Editing an antibody Fv against an ANTAR domain-containing protein

The target was an ANTAR domain-containing protein from Alphaproteobacteria.

Target sequence: MLDLATERRHLAKAEIDIAAGERRIAQQAELVARLHLGGHNTVQAEALLETLRETLLSWQDHRDLIRYTIARLESETAPGRPR

Starting heavy chain (HC) and light chain (LC), each numbered sequentially: VH: QVQLQQSGTELKKPGASVKISCKATGYNIYNHLTEWIKQRPGHGLEWIGEIVLYNGQINYNENFKGKATFTANTSSNTVYMQLSSLTSEDSAVYYCARSPGHRGVQYWGQGTLVTVSA VL: DIVMTQSQKFMSTSVGDRVSVTCKASQNDGKTLAWYQEKPGQSPKTLIYSASKRASGVPDRFTGSASGTDFTLTITNVQSEDLAEYFCQQSYGGRLTFGGGTKLEIK

Co-folded model of the target and the binder:
């Protein structure tokens, strides 16, 4: 059963995950830059960075789905909502 | 890399049922909205409904209530649609698709042709 | 429900031309409108969402616009690979409604 309290908890978790993913991407991007400046091979580090970016996009899409669900639930309970 | 792979072509008799699979790779179906869409030749595209697994929400177009049933297996990352009591009007290509709510469909399956004939 | 009407079922154009595919909604809900391209033998591909935003990887010669309940997909500098059927779609009340499609032929 859908309820606003549960969906708001899902949103809070999703926002925490996104923030952590953003930090991880920033750290990995800095590593790639250091390896490049040092003349080291960057192939594996760049591949991981791409994976982290793809993962973040998936998490942002999931957060957007939770936001959509919350908006629907709020609309369904608002006074004067058209049927 | 996101991909939706559907089961193959079906040839059915009127009154039978069919179950179409939609296997996702590159993401977890539990966390994303899956749409089902019907396309008949010359009739364009028709929305059948959608399933959201993380919250258990399933929404059907009224025209497909009692016709279509959505299920899923998260272990195999696969969504299913069953069509019951097939008639010639059910002959179509059926797509599964991933959508982030209202920003349009992002990823389409390759389609499954269902032909219903006597 | 919202009805999406694409009054032109077929359109013909030439490489290098500009063409406009139109779509009329029975209601303007101020929400989302998308355009899809379906090439022969391929599944549909999203071109435009939110009436005017291009999906990733879509060339800038595809543009979407809106005026009231009238929506337009404009293709400039038409290429031979633009041979396709084009569909509009609107979301309203959590439901998706599609236009009937417009087949674009390239001479």
């Amino acid at each position: 059963m859908l309820d606003l309290a549960t969906e708001r908890r899902h949103l809070a978790k999703a926002e925490i995950d996104i923030a952590a993913g953003e930090r991880r991407i920033a750290q990995q991007a800095e590593l790639v830059a250091r390896l490049h400046l040092g003349g080291h091979n960057t192939v594996q580090a760049e591949a991981l960075l791409e994976t982290l970016r793809e993962t973040l996009l998936s998490w942002q899409d999931h957060r957007d789905l939770i936001r959509y669900t919350i908006a629907r639930l709020e609309s369904e309970t608002a006074p004067g909502r058209p049927r | 890399q996101v991909q939706l792979q559907q089961s193959g072509t079906e040839l059915k008799k009127p009154g039978a049922s069919v179950k179409i699979s939609c296997k996702a790779t590159g993401y977890n179906i539990y966390n994303h909205l899956t749409e089902w869409i019907k396309q008949r030749p010359g009739h364009g595209l028709e929305w059948i409904g959608e399933i959201v697994l993380y919250n258990g929400q399933i929404n059907y177009n009224e025209n497909f209530k009692g016709k279509a049933t959505f299920t899923a297996n998260t272990s195999s990352n696969t969504v299913y649609m069953q069509l019951s009591s097939l008639t010639s009007e059910d002959s179509a290509v059926y797509y599964c698709a991933r959508s982030p709510g209202h920003r349009g469909v992002q990823y389409w399956g390759q389609g499954t042709l269902v032909t219903v004939s006597a | 429900d919202i009805v999406m009407t694409q009054s032109q079922k077929f359109m013909s154009t030439s490489v290098g031309d500009r063409v406009s595919v139109t779509c009329k909604a029975s209601q303007n809900d101020g929400k989302t409108l998308a355009w899809y391209q379906e090439k022969p033998g391929q599944s549909p591909k999203t071109l435009i969402y939110s009436a005017s935003k291009r999906a990733s990887g879509v060339p800038d010669r595809f543009t979407g616009s809106a005026s009231g309940t009238d929506f337009t997909l404009t293709i400039t500098n038409v290429q031979s690979e633009d041979l396709a059927e084009y569909f509009c779609q609107q979301s309203y009340g959590g439901r998706l409604t599609f236009g009937g499609g417009t087949k674009l032929e390239i001479k």

All structures and binding effects here were computed, not measured, and may be mistaken.

The first design changed HC histidine 32 to phenylalanine. This CDR-H1 histidine hydrogen-bonded to target Ser58 and lay against Ser58, Asp61 and His62. The variant was predicted to bind much more weakly, and no reliable placement emerged for it. Phenylalanine has no polar ring atoms, which may have suited this polar patch poorly.

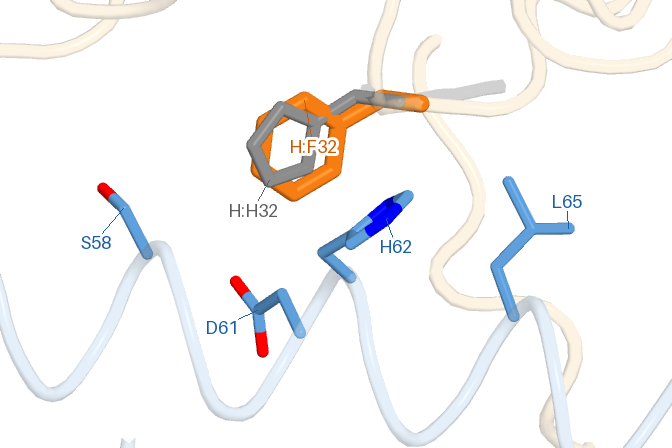
HC histidine 32 (gray) to phenylalanine (orange), with target Ser58, Asp61, His62 and Leu65 in blue. These views use one predicted model apiece and draw its polar contacts as dashes; the text follows the consensus of the predictions, so the two can differ.

Next came HC glutamine 57 to serine in CDR-H2, where the glutamine rested on target Leu2. Predicted binding improved, and this became the baseline. The serine only grazed Leu2 and Arg72, so new contacts did not explain the gain. Perhaps a short side chain was easier to accommodate than a long, flexible one.

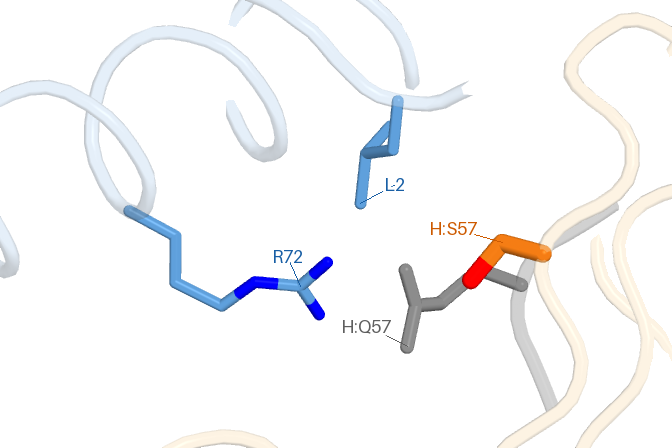
HC glutamine 57 to serine, with target Leu2 and Arg72.

In CDR-H1, HC asparagine 31 to arginine replaced a residue that touched target His62 and hydrogen-bonded to it through the backbone. Predicted binding was essentially unchanged, and the edit was not kept. Arginine retained both interactions but brought its positive charge near target Lys13, while HC His32 stopped packing on His62. The backbone bond presumably survived because it needs no particular side chain.

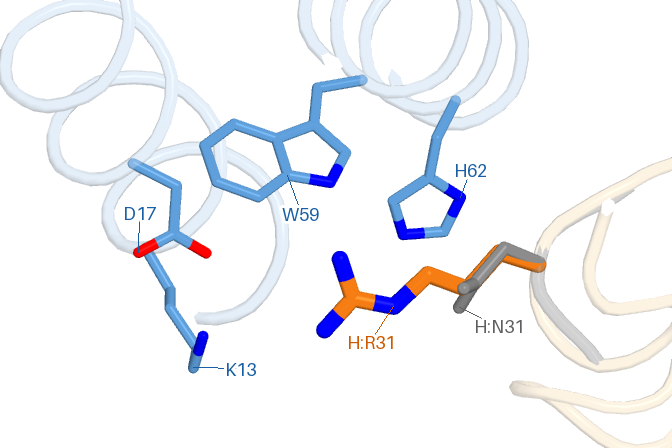
HC asparagine 31 to arginine, with target Lys13, Asp17, Trp59 and His62.

LC tyrosine 92 to alanine removed a CDR-L3 ring that had no consistent contact with the target. The design came out about level in the prediction, so the baseline stood. Alanine made no lasting contact either, suggesting that this side chain contributed little.

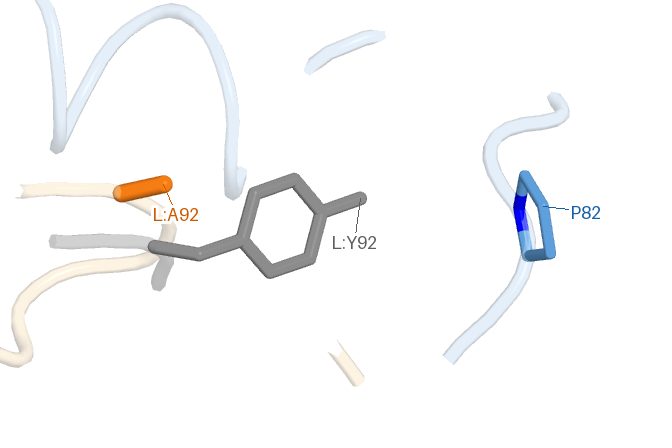
LC tyrosine 92 to alanine, with target Pro82.

HC histidine 102 to leucine altered a CDR-H3 residue that lay against target Tyr68. The edit was predicted to diminish binding sharply and was dropped. Leucine still touched Tyr68, but HC His32 lost its packing on Ser58. A flat, polar ring may have met the tyrosine in a way that a branched aliphatic group could not.

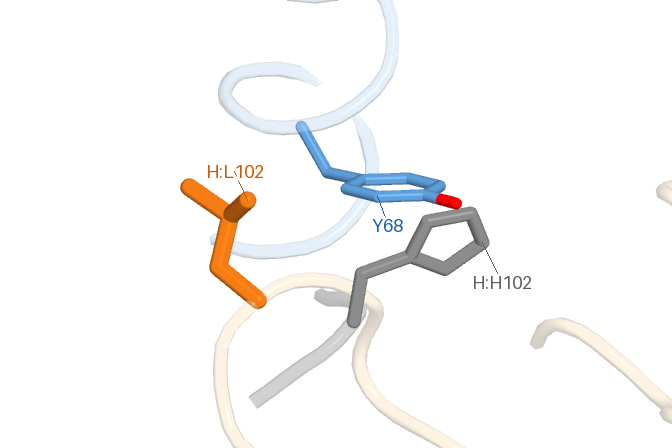
HC histidine 102 to leucine beside target Tyr68, with the old binder overlaid on the new pose.

The following design carried HC asparagine 55 to glutamate in CDR-H2. The asparagine touched target Leu2, and its backbone hydrogen-bonded to that of target Met1. The variant fell far behind in the prediction and could not be positioned with confidence. The longer side chain may have disturbed the loop, and its charge may have been unwelcome near target Glu7.

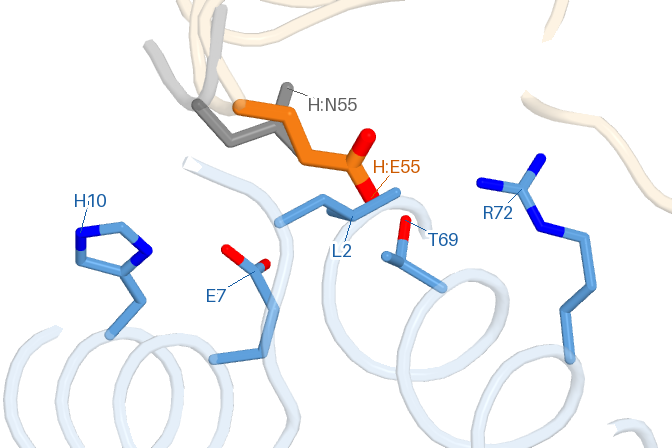
HC asparagine 55 to glutamate, overlaid on the earlier pose, with target Leu2, Glu7, His10, Thr69 and Arg72.

HC leucine 33 to isoleucine changed the CDR-H1 residue that sat against target Leu65. Predicted binding was greatly reduced, with no dependable pose, and leucine stayed. The two are equally large and similarly hydrophobic, so shape was the likely issue: isoleucine branches closer to the backbone.

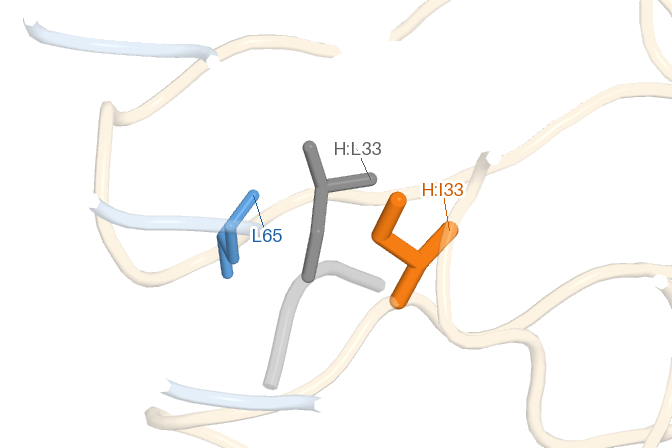
HC leucine 33 to isoleucine, with target Leu65.

HC arginine 103 to glutamate reversed the charge of a CDR-H3 residue that formed a salt bridge with target Asp64. This design was predicted to bind far more weakly and was set aside. The glutamate held no stable contact with the target. It had given up the salt bridge and was probably repelled by the helix face bearing Asp61 and Asp64.

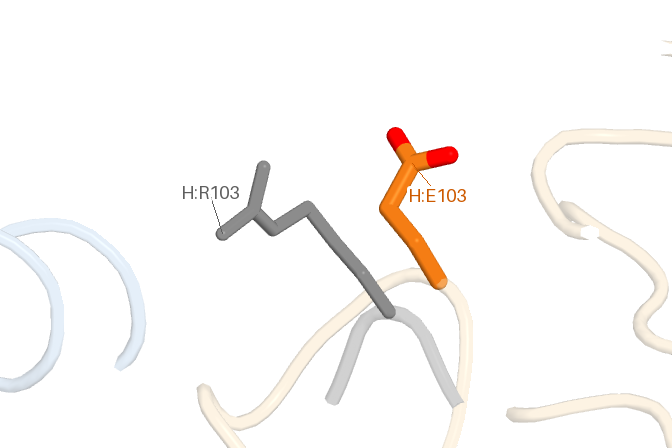
HC arginine 103 to glutamate, with the old binder overlaid on the new pose and no target residue near enough to show.

HC histidine 32 to tyrosine returned to the residue that hydrogen-bonded to target Ser58 and touched Asp61 and His62. The design came out well behind in the prediction, without a trustworthy pose. Tyrosine can form hydrogen bonds, but its hydroxyl lies much farther out than histidine's nitrogens, so polarity alone was apparently not enough.

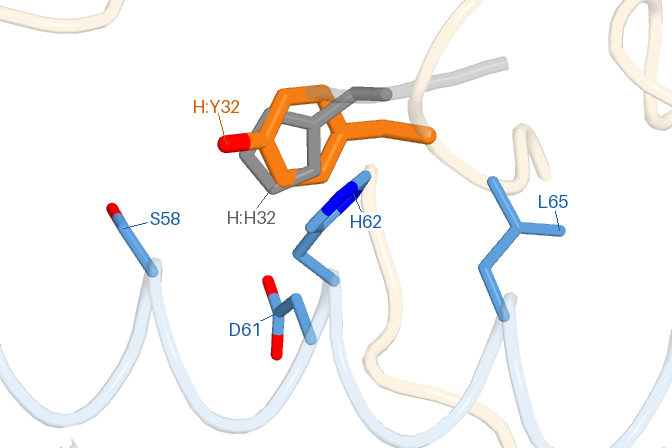
HC histidine 32 to tyrosine, with target Ser58, Asp61, His62 and Leu65.

HC asparagine 55 to glutamine lengthened the residue next to target Met1 and Leu2 while keeping its amide. Predicted binding dropped steeply, and the edit was discarded. The binder shifted, with the glutamine now hydrogen-bonding to target Thr69 and Arg72. Further hydrogen bonds linked the HC Val2 backbone to target Glu54, HC Tyr54 to His10, and HC Arg98 to Ser58. However, HC His32 lost its bond to Ser58, HC Leu33 left Leu65, and HC Tyr54 no longer packed on His10. The new bonds seemingly could not replace the original fit, and charge alone could not explain this position's sensitivity.

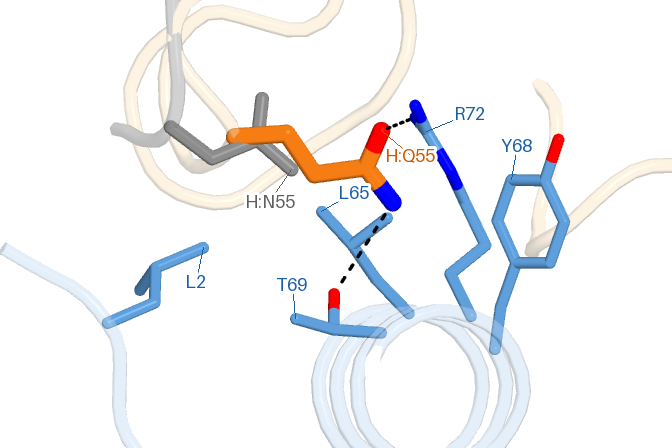
HC asparagine 55 to glutamine, with the old binder overlaid on the new pose, and target Leu2, Leu65, Tyr68, Thr69 and Arg72.

HC histidine 32 to arginine put a positive charge in place of the ring that met target Ser58, Asp61 and His62. It was predicted to diminish binding greatly, and no convincing pose was found. Although Asp61 offered an opposite charge, arginine was probably too long for the site.

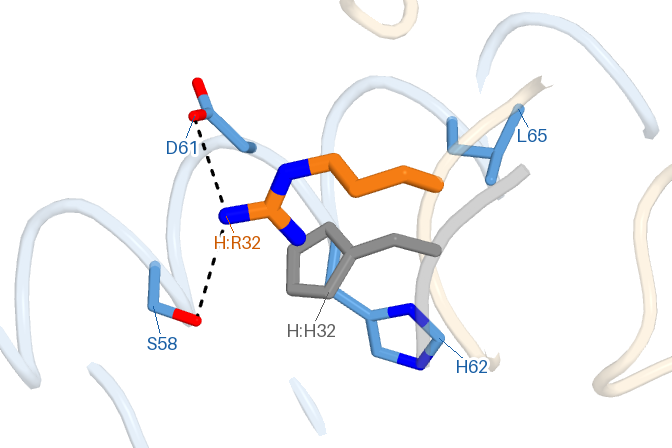
HC histidine 32 to arginine, with target Ser58, Asp61, His62 and Leu65.

HC asparagine 31 to phenylalanine placed an aromatic ring on the residue that touched target His62 and bonded to it through the backbone. The edit was predicted to boost binding and joined HC Ser57 in the baseline. Both interactions with His62 remained, LC Ser91 gained a hydrogen bond to target Tyr68, and HC Val52 lost contact with Leu65. The ring may have covered His62 better without the charge that arginine brought, though the gain could also have come from the small rearrangement elsewhere.

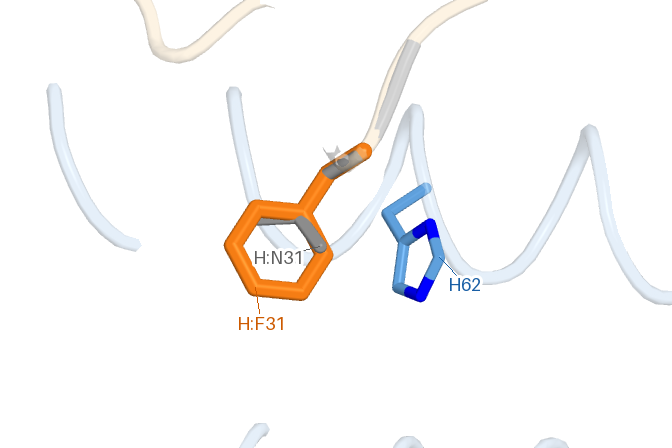
HC asparagine 31 to phenylalanine, with target His62.

On this baseline, HC histidine 32 to phenylalanine was tried again, with the histidine still bonded to target Ser58 and packed on Asp61 and His62. Predicted binding was much reduced, so histidine stayed. Phenylalanine touched the same residues but made no hydrogen bond. The salt bridge from HC Arg103 to Asp64 and the bond from LC Ser91 to Tyr68 also disappeared, suggesting that a misfit here spread across the interface.

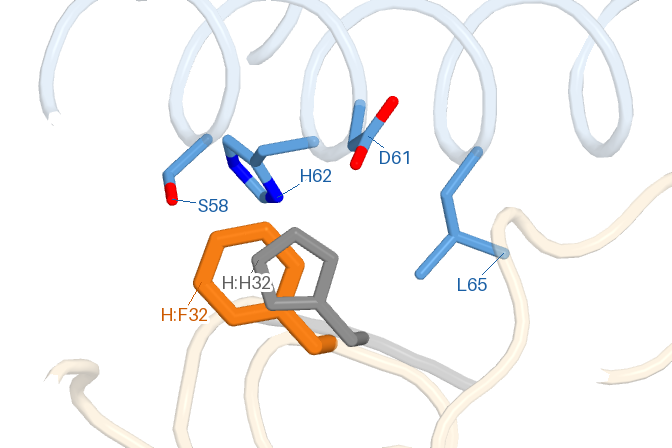
HC histidine 32 to phenylalanine, with target Ser58, Asp61, His62 and Leu65.

HC histidine 32 to tyrosine was also repeated beside HC Phe31, replacing the same contacts with target Ser58, Asp61 and His62. It came out far behind in the prediction and was not kept. Tyrosine preserved the packing and hydrogen-bonded to the backbone of Ser58. HC Val52 regained Leu65, but LC Ser91 lost its bond to Tyr68. Taken together, the replacements implied that the site needed histidine's small size and particular bonding geometry.

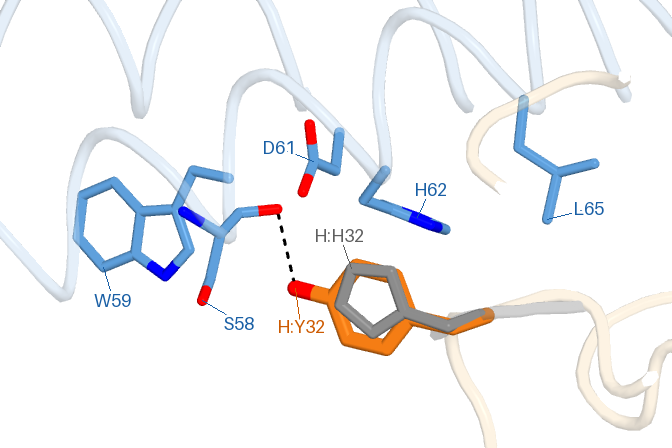
HC histidine 32 to tyrosine, with target Ser58, Trp59, Asp61, His62 and Leu65.

HC proline 100 to arginine changed a CDR-H3 residue that only brushed target Leu65 and Tyr68. The design was predicted to bind more weakly, and proline was retained. Arginine packed against Asp61 and formed a salt bridge with it, while LC Ser91 lost its bond to Tyr68. Proline may have been holding the loop in shape, and another charge probably added little where HC Arg98 already paired with Asp61.

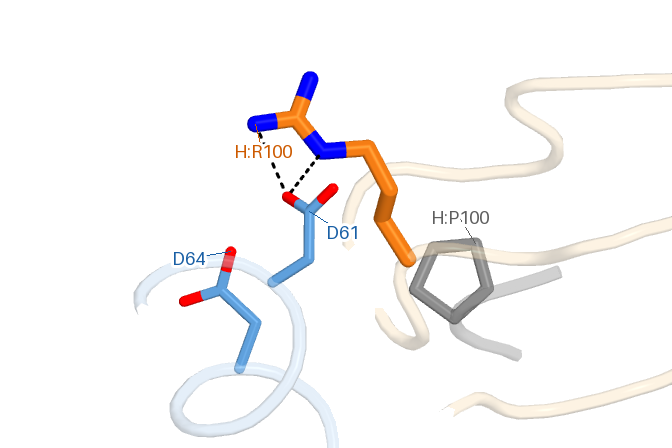
HC proline 100 to arginine, with target Asp61 and Asp64.

HC asparagine 55 to leucine put a nonpolar side chain of similar size at the position touching target Leu2. Predicted binding fell heavily, and the variant had no reliable pose. With acidic, amide and hydrophobic replacements all faring poorly, asparagine may have been supporting the CDR-H2 turn, as it often does in loops.

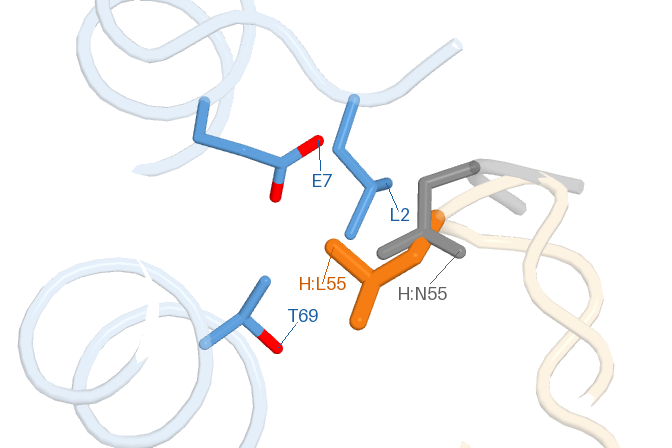
HC asparagine 55 to leucine, overlaid on the earlier pose, with target Leu2, Glu7 and Thr69.

The best design combined HC glutamine 57 to serine with HC asparagine 31 to phenylalanine. It was predicted to bind more tightly than the starting Fv, with moderate confidence in the modelled interface.

Its sequences: VH: QVQLQQSGTELKKPGASVKISCKATGYNIYFHLTEWIKQRPGHGLEWIGEIVLYNGSINYNENFKGKATFTANTSSNTVYMQLSSLTSEDSAVYYCARSPGHRGVQYWGQGTLVTVSA VL: DIVMTQSQKFMSTSVGDRVSVTCKASQNDGKTLAWYQEKPGQSPKTLIYSASKRASGVPDRFTGSASGTDFTLTITNVQSEDLAEYFCQQSYGGRLTFGGGTKLEIK

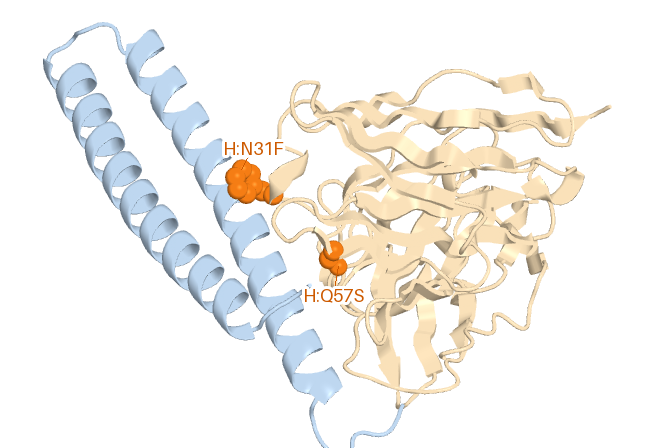
The whole final complex, with the target pale blue, the binder pale orange and the changed side chains as orange spheres.

Overall, the predictions favored a binder closely fitted to the target helix running from Ser58 to Arg72. That meant histidine at HC 32 for Ser58, Asp61 and His62, leucine at HC 33 for Leu65, histidine at HC 102 for Tyr68, and a positive side chain at HC 103 for Asp61 and Asp64. Near target Leu2, they favored asparagine at HC 55 and a small serine at HC 57, and beside His62, an aromatic ring at HC 31.

Other modelled contacts were never tested by an edit. HC Tyr54 hydrogen-bonded to target Glu7 and packed on His10, His62, Leu65 and Ile66, HC Glu50 paired with Arg72, HC Arg98 paired with Asp61, and LC Ser91 bonded to Tyr68.

The predictions argued against larger residues at HC 32, a negative charge at HC 103, and even conservative swaps at HC 33 and HC 55. They also disfavored giving up HC Pro100 or the original pose in exchange for extra polar contacts.